# Designing a minibinder for gamma-L-glutamyl-butirosin B gamma-glutamyl cyclotransferase

The target is gamma-L-glutamyl-butirosin B gamma-glutamyl cyclotransferase from Rosistilla.

Target sequence: MDGATSFFVYGTLKRGECRERMWPHAPVEIQPAFAWGFLYDLGPYPAMTPGDDWIAGEIWTIASPHVAETLVVLDEIEGYDVASDNNLYDRVQIDWHRAPGDSSAGGTALTYHYARTDRLLAGQRIIGTQGEPAHWPSAG

Starting binder sequence: QLPKEVTLTYLDSDGKPRTETIPLGKPPFVRKPSDSIRLYEGPDGVVFIDVFDEAALAEARRIAEALRAQGLDPKDIRLFYQAQ

Computed backbone of the complex, before any changes:
Amino acid sequence: MDGATSFFVYGTLKRGECRERMWPHAPVEIQPAFAWGFLYDLGPYPAMTPGDDWIAGEIWTIASPHVAETLVVLDEIEGYDVASDNNLYDRVQIDWHRAPGDSSAGGTALTYHYARTDRLLAGQRIIGTQGEPAHWPSAG
Amino acid sequence: QLPKEVTLTYLDSDGKPRTETIPLGKPPFVRKPSDSIRLYEGPDGVVFIDVFDEAALAEARRIAEALRAQGLDPKDIRLFYQAQ
């Protein structure tokens, strides 16, 4: 518990998705979770940006001894380097929530915001509301 | 800056060379040169090479080199080995 780190994942790293196997260590816990943002369907993977839609995803909680290696692996998957100004995704901290519309945060987590926002198209957006949060993959 | 297309030669499942010219960016492409390699483009111009068998790594690296030779930025070519 102390020193554990949570990750909010909304795309290929989720259970049942193509990069699930790339996590270097089993999580202590995986739970459904919701976060504010905008979600885009890029086809083979999604993009999340700051925004005020509800997005459905998962919290993966990683025990303290595994956090450093997990960060290295996930940063490589997501194309994040702290020293770069040309990342694919940026690692940030966000609040997560147990239910859409719940103003009380369940906690904080690291997540990956899409960094190349100038390449996003309005037609790619998956609309998310309190009653029907955005999720990827969408029904298609 | 990005090339409008790339031309790749790879072995198909029958072991025969296949040359294919693939337009980039409209629409983003998906290809499976073999059961062990998935080649696909994100709409952001990044090309992904997922490799599912260690024996296919050498061919995947040749594909990556061919992409670089045709003008893709090395930062936009991402190769991942995903053991099954």
């Amino acid at each position: 518990m102390d020193g554990a780190t949570s990750f909010f994942v909304y795309g290929t790293l989720k259970r049942g998705e193509c990069r699930e196997r790339m996590w270097p260590h089993a999580p202590v816990e995986i739970q459904p979770a919701f976060a504010w943002g905008f979600l885009y369907d890029l086809g083979p993977y999604p993009a999340m940006t700051p925004g005020d839609d509800w997005i459905a995803g998962e919290i993966w909680t990683i025990a303290s001894p595994h956090v450093a290696e997990t960060l290295v692996v996930l940063d490589e998957i997501e194309g994040y380097d702290v020293a770069s100004d040309n990342n694919l995704y940026d690692r940030v901290q966000i609040d997560w929530h147990r239910a859409p519309g719940d103003s009380s945060a369940g906690g904080t987590a690291l997540t990956y915001h899409y960094a190349r926002t100038d390449r996003l198209l309005a037609g790619q957006r998956i609309i998310g509301t309190q009653g029907e949060p955005a999720h990827w993959p969408s029904a298609g | 800056q990005l090339p409008k297309e790339v031309t790749l030669t790879y072995l198909d499942s029958d072991g025969k060379p296949r040359t294919e010219t693939i337009p980039l960016g409209k629409p983003p492409f998906v290809r499976k040169p073999s059961d062990s390699i998935r080649l696909y483009e994100g709409p952001d111009g990044v090309v992904f090479i997922d490799v599912f068998d260690e024996a296919a790594l050498a061919e995947a690296r040749r594909i990556a080199e061919a992409l670089r030779a045709q003008g893709l930025d090395p930062k936009d070519i991402r190769l991942f080995y995903q053991a099954q």

All structures here are computed, and every effect on binding is a prediction that no experiment has checked.

## The fifth strand and the loop around binder position 44

What does Arg78Ser do in the binder's fifth strand, where the arginine's partners are unknown because the starting design cannot be placed reliably on the target?

It is predicted to impair binding. Serine gives up both reach and positive charge, but this variant's placement is also uncertain, so no particular contact explains the result.

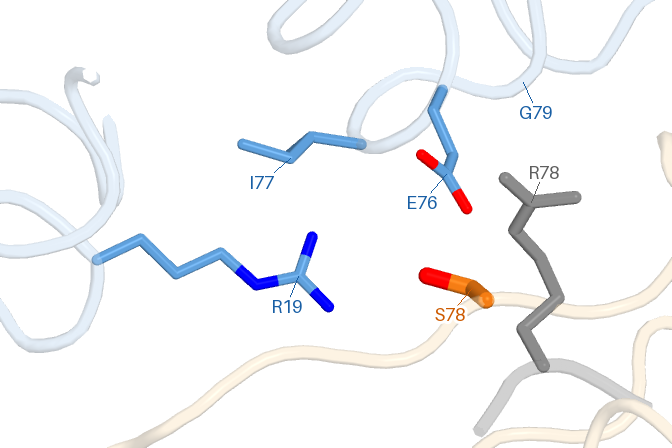
Arg78Ser, with the old side chain in gray, the new one in orange, and target Arg19, Glu76, Ile77 and Gly79 in blue. Dashes in these pictures mark polar contacts in a single prediction; some don't hold up in repeat predictions, and the text doesn't count them.

How does Phe80Glu fare, replacing an aromatic residue of the same strand whose contacts are equally unsettled?

Predicted affinity is lower than for the starting design. Trading a hydrophobic ring for a negative charge may remove useful packing surface, though there is no dependable arrangement in which to check this.

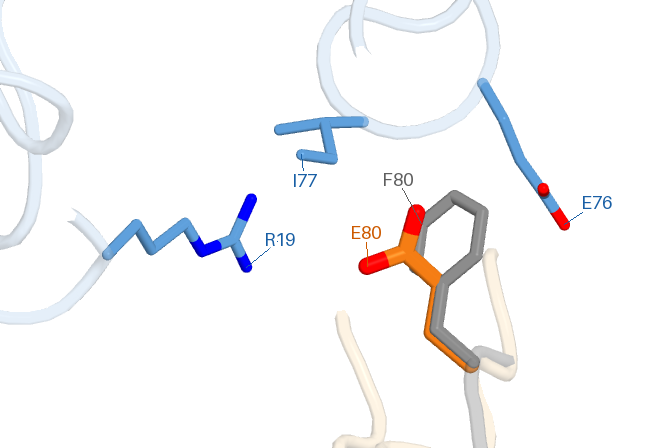
Phe80Glu beside target Arg19, Glu76 and Ile77, with the old binder laid onto the new pose.

What happens with Arg78Met, which keeps a long, flexible side chain but removes its charge?

The variant is expected to be a weaker binder than the starting design. Its position on the target remains unresolved, and length alone apparently does not substitute for arginine in this background.

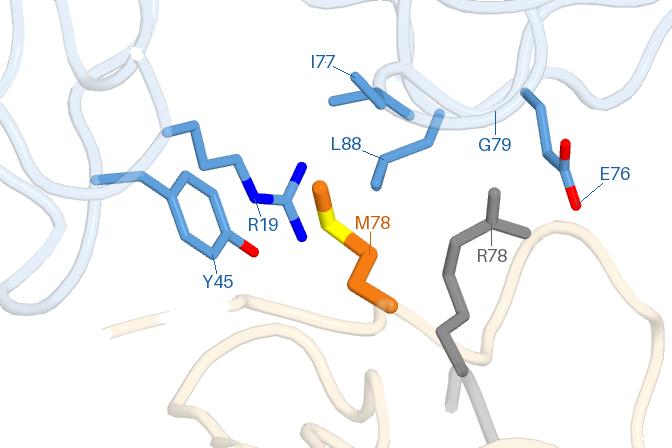
Arg78Met with target Arg19, Tyr45, Glu76, Ile77 and Leu88.

What follows from Asp44Glu, which lengthens an acidic residue with as yet undefined partners in the loop between the binder's third and fourth strands?

The replacement is expected to reduce affinity. Since the charge is unchanged, side-chain length may matter, but the complex is too uncertain to show how.

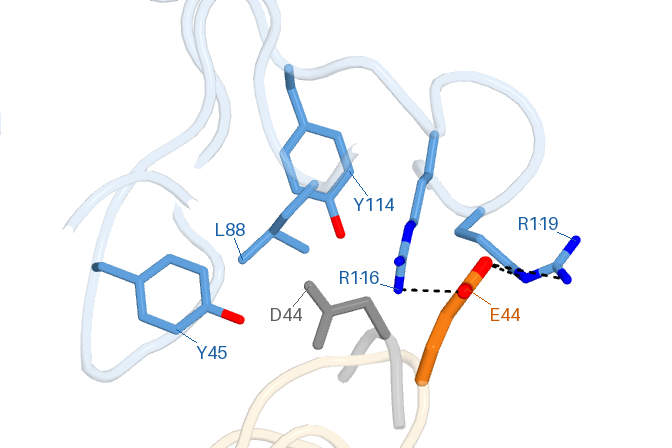
Asp44Glu with target Tyr45, Leu88, Tyr114, Arg116 and Arg119.

How does Arg78His, with its compact and mostly neutral ring, compare with the original arginine?

It is predicted to be damaging, again with no trustworthy contacts to explain why. The starting sequence remains the best design so far.

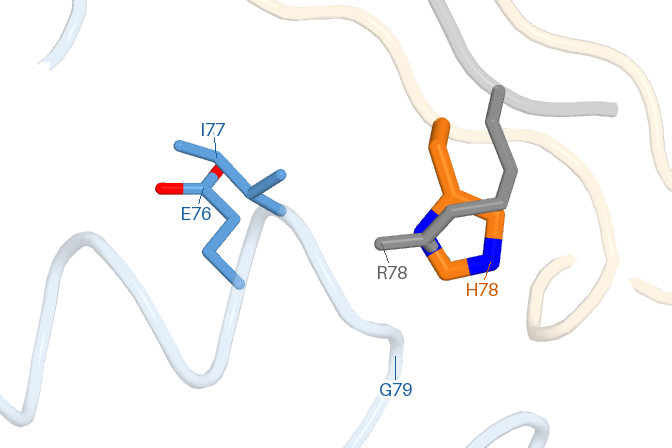
Arg78His with target Glu76, Ile77 and Gly79.

## The third and fourth strands, their connecting loop and the N-terminus

What is the effect of Glu41Ile, which puts a branched hydrophobic residue in the binder's third strand in place of a glutamate with no established partners?

It is expected to enhance affinity greatly and is carried forward. The binder now takes a well-defined position, yet its Ile41 makes no consistent contact with the target. The benefit is therefore probably indirect: isoleucine favors strand conformations and may steady the sheet that presents the binding residues.

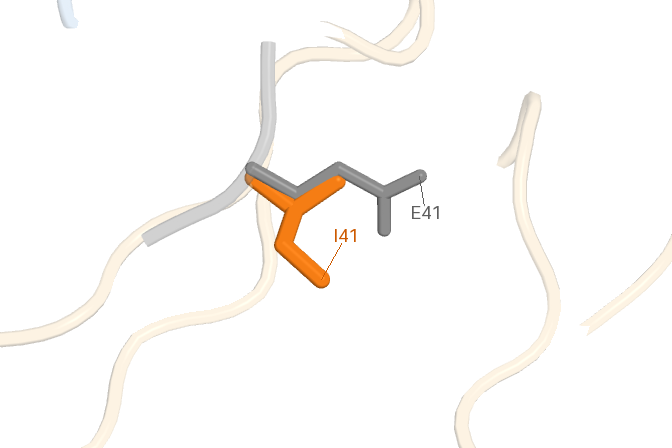
Glu41Ile, with no target residue close enough to be drawn.

Binder Phe48, in the fourth strand, rests against target Tyr45; what does Phe48Gly do?

Predicted affinity is far lower than for the best design so far. Glycine has no lasting contact with the target, and packing also disappears between binder Asp44 and target Leu42 and between binder Val46 and target Leu88. The ring probably supports this whole patch, and glycine's flexibility may loosen the strand as well.

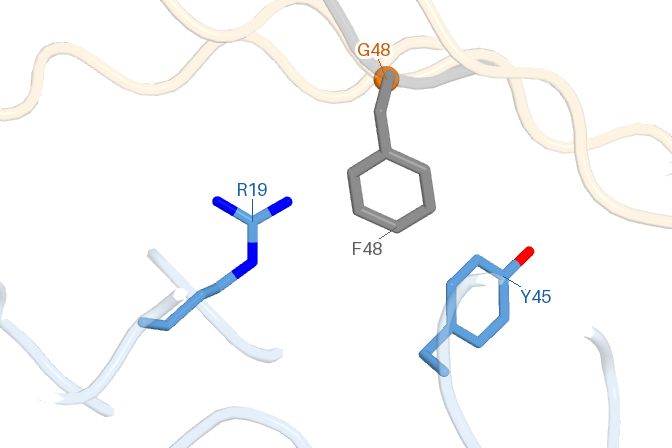
Phe48Gly with target Arg19 and Tyr45.

Binder Asp44 now lies against target Leu42, Tyr45, Tyr114 and Arg119, hydrogen bonding to both tyrosines and, through its backbone, to the arginine. How does Asp44Ile fare?

It is predicted to be severely damaging, and the binder can no longer be placed reliably. Isoleucine's side chain cannot accept hydrogen bonds from tyrosine hydroxyls, so the replacement likely removes a polar anchor that hydrophobic bulk cannot replace.

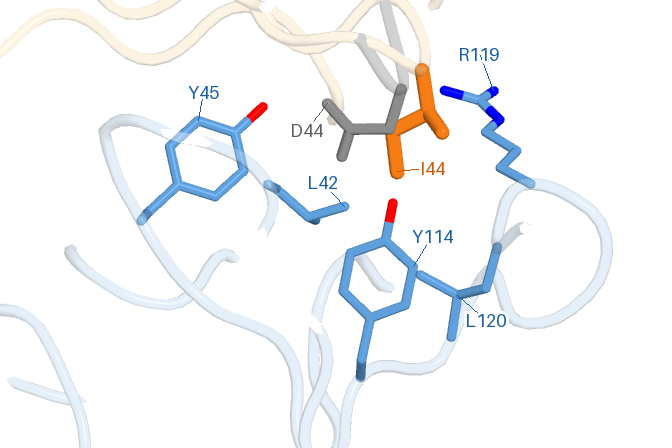
Asp44Ile laid onto the earlier design's pose, with target Leu42, Tyr45, Tyr114, Arg119 and Leu120.

Near the binder's N-terminus, loop residue Leu2 only grazes target Arg119; what comes of Leu2Glu?

Predicted affinity is about the same, and the replacement is not kept. Glutamate makes similarly marginal contact with that arginine. Opposite charges probably offer little when they meet so loosely at the edge of an interface.

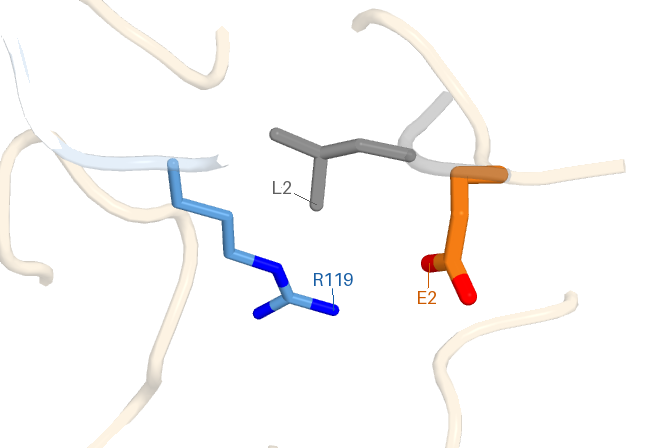
Leu2Glu with target Arg119.

What happens when Tyr40Glu replaces the third-strand ring that leans on target Pro44?

The variant is expected to be a weaker binder. Glutamate still reaches the proline, but binder Asp44 loses its packing with target Leu42, as does binder Arg78 with target Leu88. Aromatic rings fit well against proline, and the tyrosine may thereby help seat the rest of the sheet.

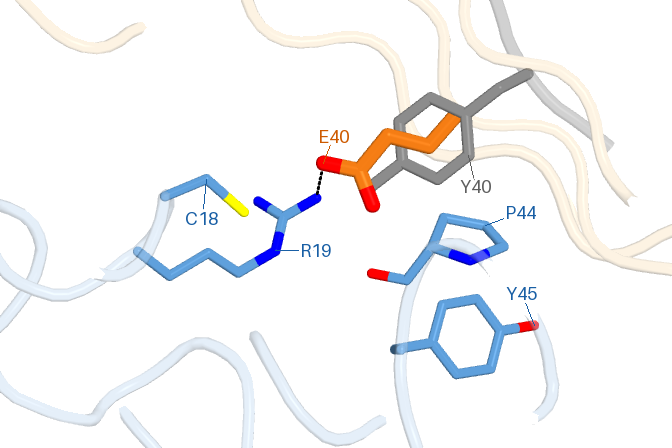
Tyr40Glu with target Cys18, Arg19, Pro44 and Tyr45.

Binder Arg38, also in the third strand, has no persistent partner on the target. How does the charge-preserving Arg38Lys compare?

It is predicted to improve binding and joins Glu41Ile in the best design so far. Lysine has no persistent partner either, but hydrogen bonds appear elsewhere, from the backbone of binder Gly42 to target Tyr45 and from binder Lys75 to target Asn87. A small adjustment in how the binder sits may be responsible, since contacts at position 38 offer no explanation.

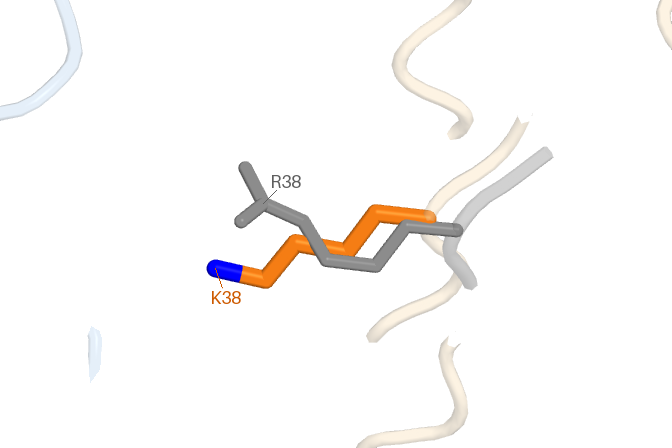
Arg38Lys, with no target residue near enough to be shown.

What does Pro43Leu do in the binder's connecting loop, where the proline touches target Leu42?

The replacement is predicted to be advantageous and is carried forward. Binder Leu43 nestles against target Leu42 and Gln124 and forms a backbone-to-backbone hydrogen bond with that leucine. Proline lacks a backbone amide hydrogen, so restoring this donor is a plausible source of the gain.

Nearby contacts shift too. Binder Phe29 settles against target Gly43 and Pro44 as binder Pro28 leaves the latter, and binder Tyr40 exchanges its contacts with target Arg19 and Tyr45 for packing against Cys18.

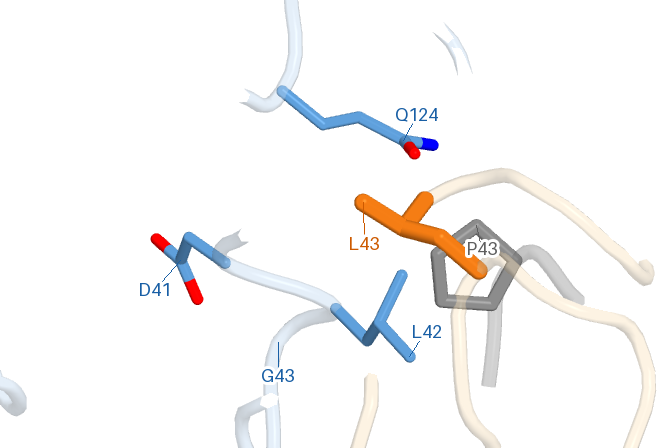
Pro43Leu with target Asp41, Leu42, Gly43 and Gln124.

In this altered loop, binder Asp44 still touches target Leu42 and hydrogen bonds to target Tyr45, Tyr114 and Arg119. What is the effect of Asp44Gly?

It is expected to reduce affinity sharply, and the modeled complex becomes unreliable. Glycine removes the carboxylate and may make the loop too mobile. Together with the glutamate and isoleucine variants, this suggests that the site needs both aspartate's chemistry and its short reach.

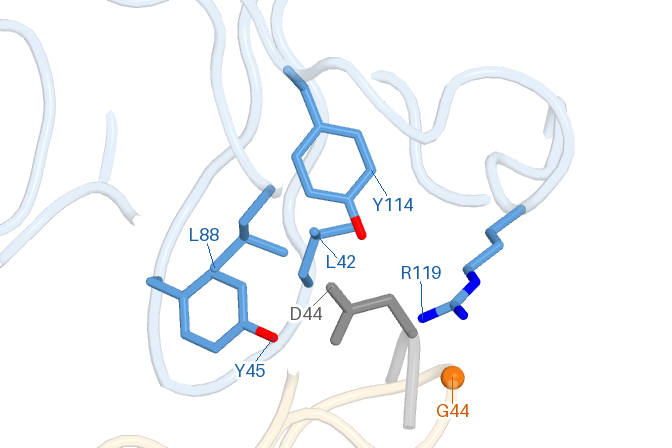
Asp44Gly with target Leu42, Tyr45, Leu88, Tyr114 and Arg119.

## The surface around target Leu88

Binder Lys75 sits in a loop against target Asn86, with its backbone hydrogen bonded to target Arg116. How does Lys75Leu fare?

It is predicted to be tolerated, with no clear gain, so lysine stays. Leucine instead lies against target Asn87 and Arg116. Elsewhere, the backbone of binder Gly42 bonds to target Tyr45, while binder Tyr40 loses target Cys18. These exchanges may roughly cancel, and the positive charge seems dispensable.

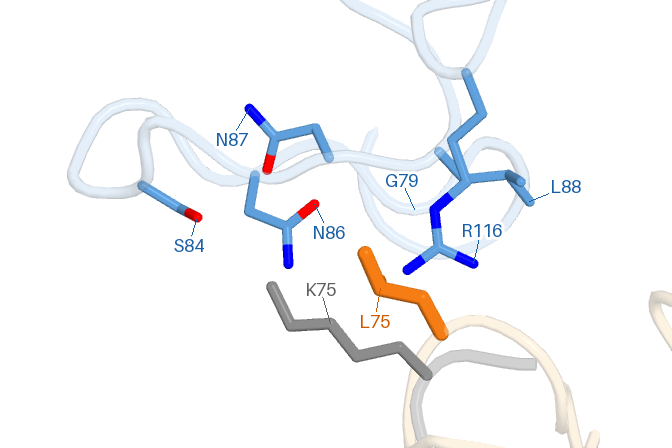
Lys75Leu with target Ser84, Asn86, Asn87, Leu88 and Arg116.

What comes of Val46Ala, which trims a fourth-strand side chain that rests on target Leu88?

Predicted affinity is lower. Alanine still touches the leucine, but the backbone hydrogen bond from binder Lys75 to target Arg116 is lost. Valine probably fills this hydrophobic spot more completely, and its branched shape is better suited to a strand.

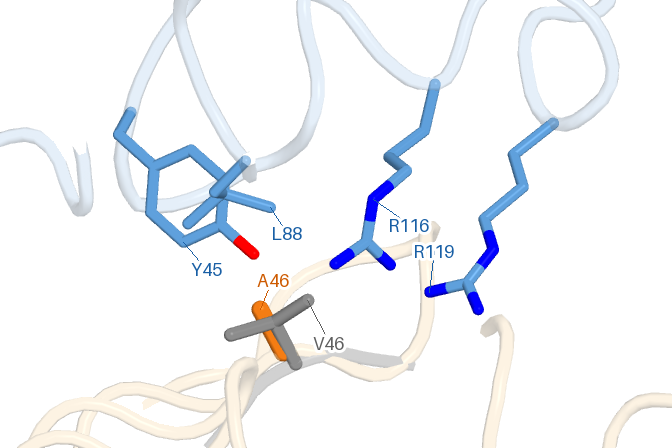
Val46Ala with target Tyr45, Leu88, Arg116 and Arg119.

In the best design so far, binder Arg78 forms a salt bridge with target Glu76 and hydrogen bonds to that helical residue's backbone. What does Arg78Ile do?

Predicted affinity is essentially unchanged, and arginine is retained. Isoleucine only brushes target Glu76, Ile77, Gly79 and Leu88. Binder Phe48, Asp50 and Phe52 gain packing against target Arg19, Met22 and Arg21, respectively, while binder Leu43 loses target Gln124 and binder Phe80 loses target Arg19.

The redistributed packing, or isoleucine's preference for strands, may offset the missing salt bridge. Serine, methionine and histidine enter a different background, the starting design, so their results are not directly comparable.

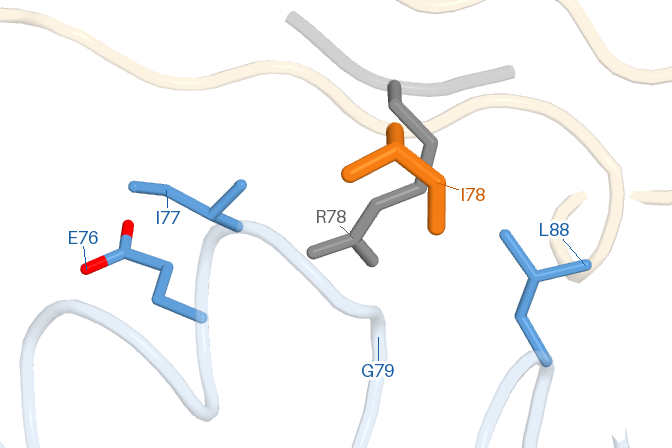
Arg78Ile with target Glu76, Ile77, Gly79 and Leu88.

## The binder's C-terminus and connecting loop

Binder Ala83 lies in the C-terminal tail without a regular target contact; what happens with the longer, charged side chain of Ala83Arg?

The variant is expected to bind about equally well and is not adopted. The new arginine makes only glancing contact with target Arg21. This position is probably too peripheral for either added packing or repulsion between like charges to count for much.

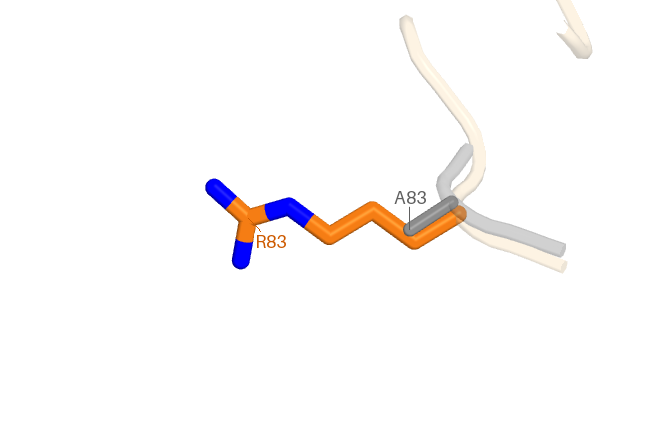
Ala83Arg, with no target residue close enough to be drawn.

Binder Leu43 touches target Leu42 and Gln124 and shares a backbone hydrogen bond with the former. How does the polar replacement Leu43Gln compare?

It is predicted to be tolerated, with binding about the same, and leucine stays. Glutamine preserves the backbone bond and the packing with target Leu42, and it hydrogen bonds to target Gln124. This supports the inference that the advantage over proline comes largely from the backbone, with some freedom in the side chain.

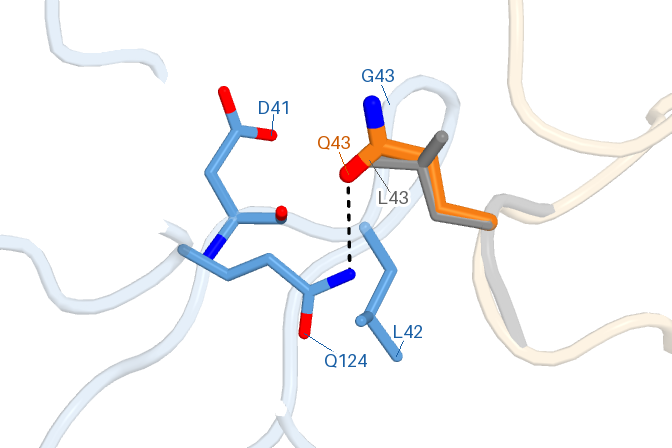
Leu43Gln with target Asp41, Leu42, Gly43 and Gln124.

## The whole interface

The best design overall carries Arg38Lys/Glu41Ile/Pro43Leu and is expected to be a far stronger binder than the starting design, with a confidently modeled interface.

Final binder sequence: QLPKEVTLTYLDSDGKPRTETIPLGKPPFVRKPSDSIKLYIGLDGVVFIDVFDEAALAEARRIAEALRAQGLDPKDIRLFYQAQ

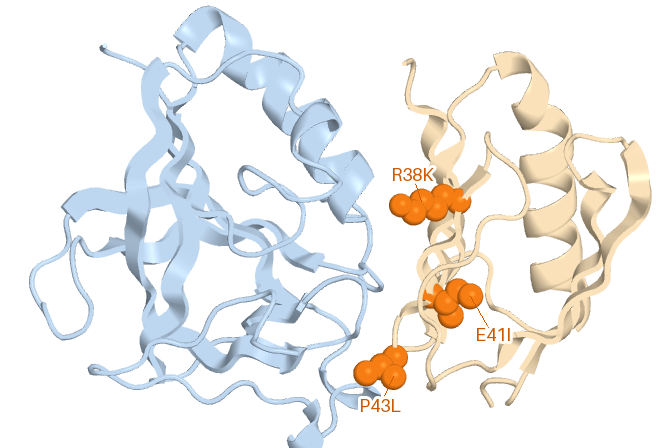
The final complex, with the target in pale blue, the binder in pale orange, and the side chains of Arg38Lys/Glu41Ile/Pro43Leu as orange spheres.

The predictions favor a short acidic anchor surrounded by hydrophobic packing. Binder Asp44 supplies the anchor, hydrogen bonding to target Tyr45 and Tyr114 and, through its backbone, to Arg119. Beside it, binder position 43 is best served by a residue whose backbone can bond to target Leu42, such as leucine or glutamine. On the binder's sheet, the favored side chains are aromatic Phe48 against target Tyr45 and Leu88, branched Val46 against target Leu88, and aromatic Tyr40 against target Cys18 and Pro44. Binder Ile41 and Lys38 are also favored, apparently for indirect reasons.

Binder Phe80 covers target Arg19, Met22, Glu76 and Ile77, consistent with a preference for a large nonpolar group there. Binder Arg78 pairs with target Glu76, although isoleucine is predicted to serve about as well. Salt bridges also join binder Asp50 to target Arg19 and binder Asp76 to target Arg116 and Arg119, while binder Phe29 rests on target Gly43 and Pro44, and binder Gln82 on target Met22. No variant tests how much these last residues contribute.

The predictions argue against lengthening or removing the binder's acidic side chain at position 44, shrinking positions 46 or 48, putting glutamate in place of the rings at 40 or 80, and keeping proline at 43 or glutamate at 41. Serine, methionine and histidine are disfavored at 78, at least in the starting design. Binder positions 2, 75 and 83 appear more forgiving, with little predicted gain or loss from the replacements tried.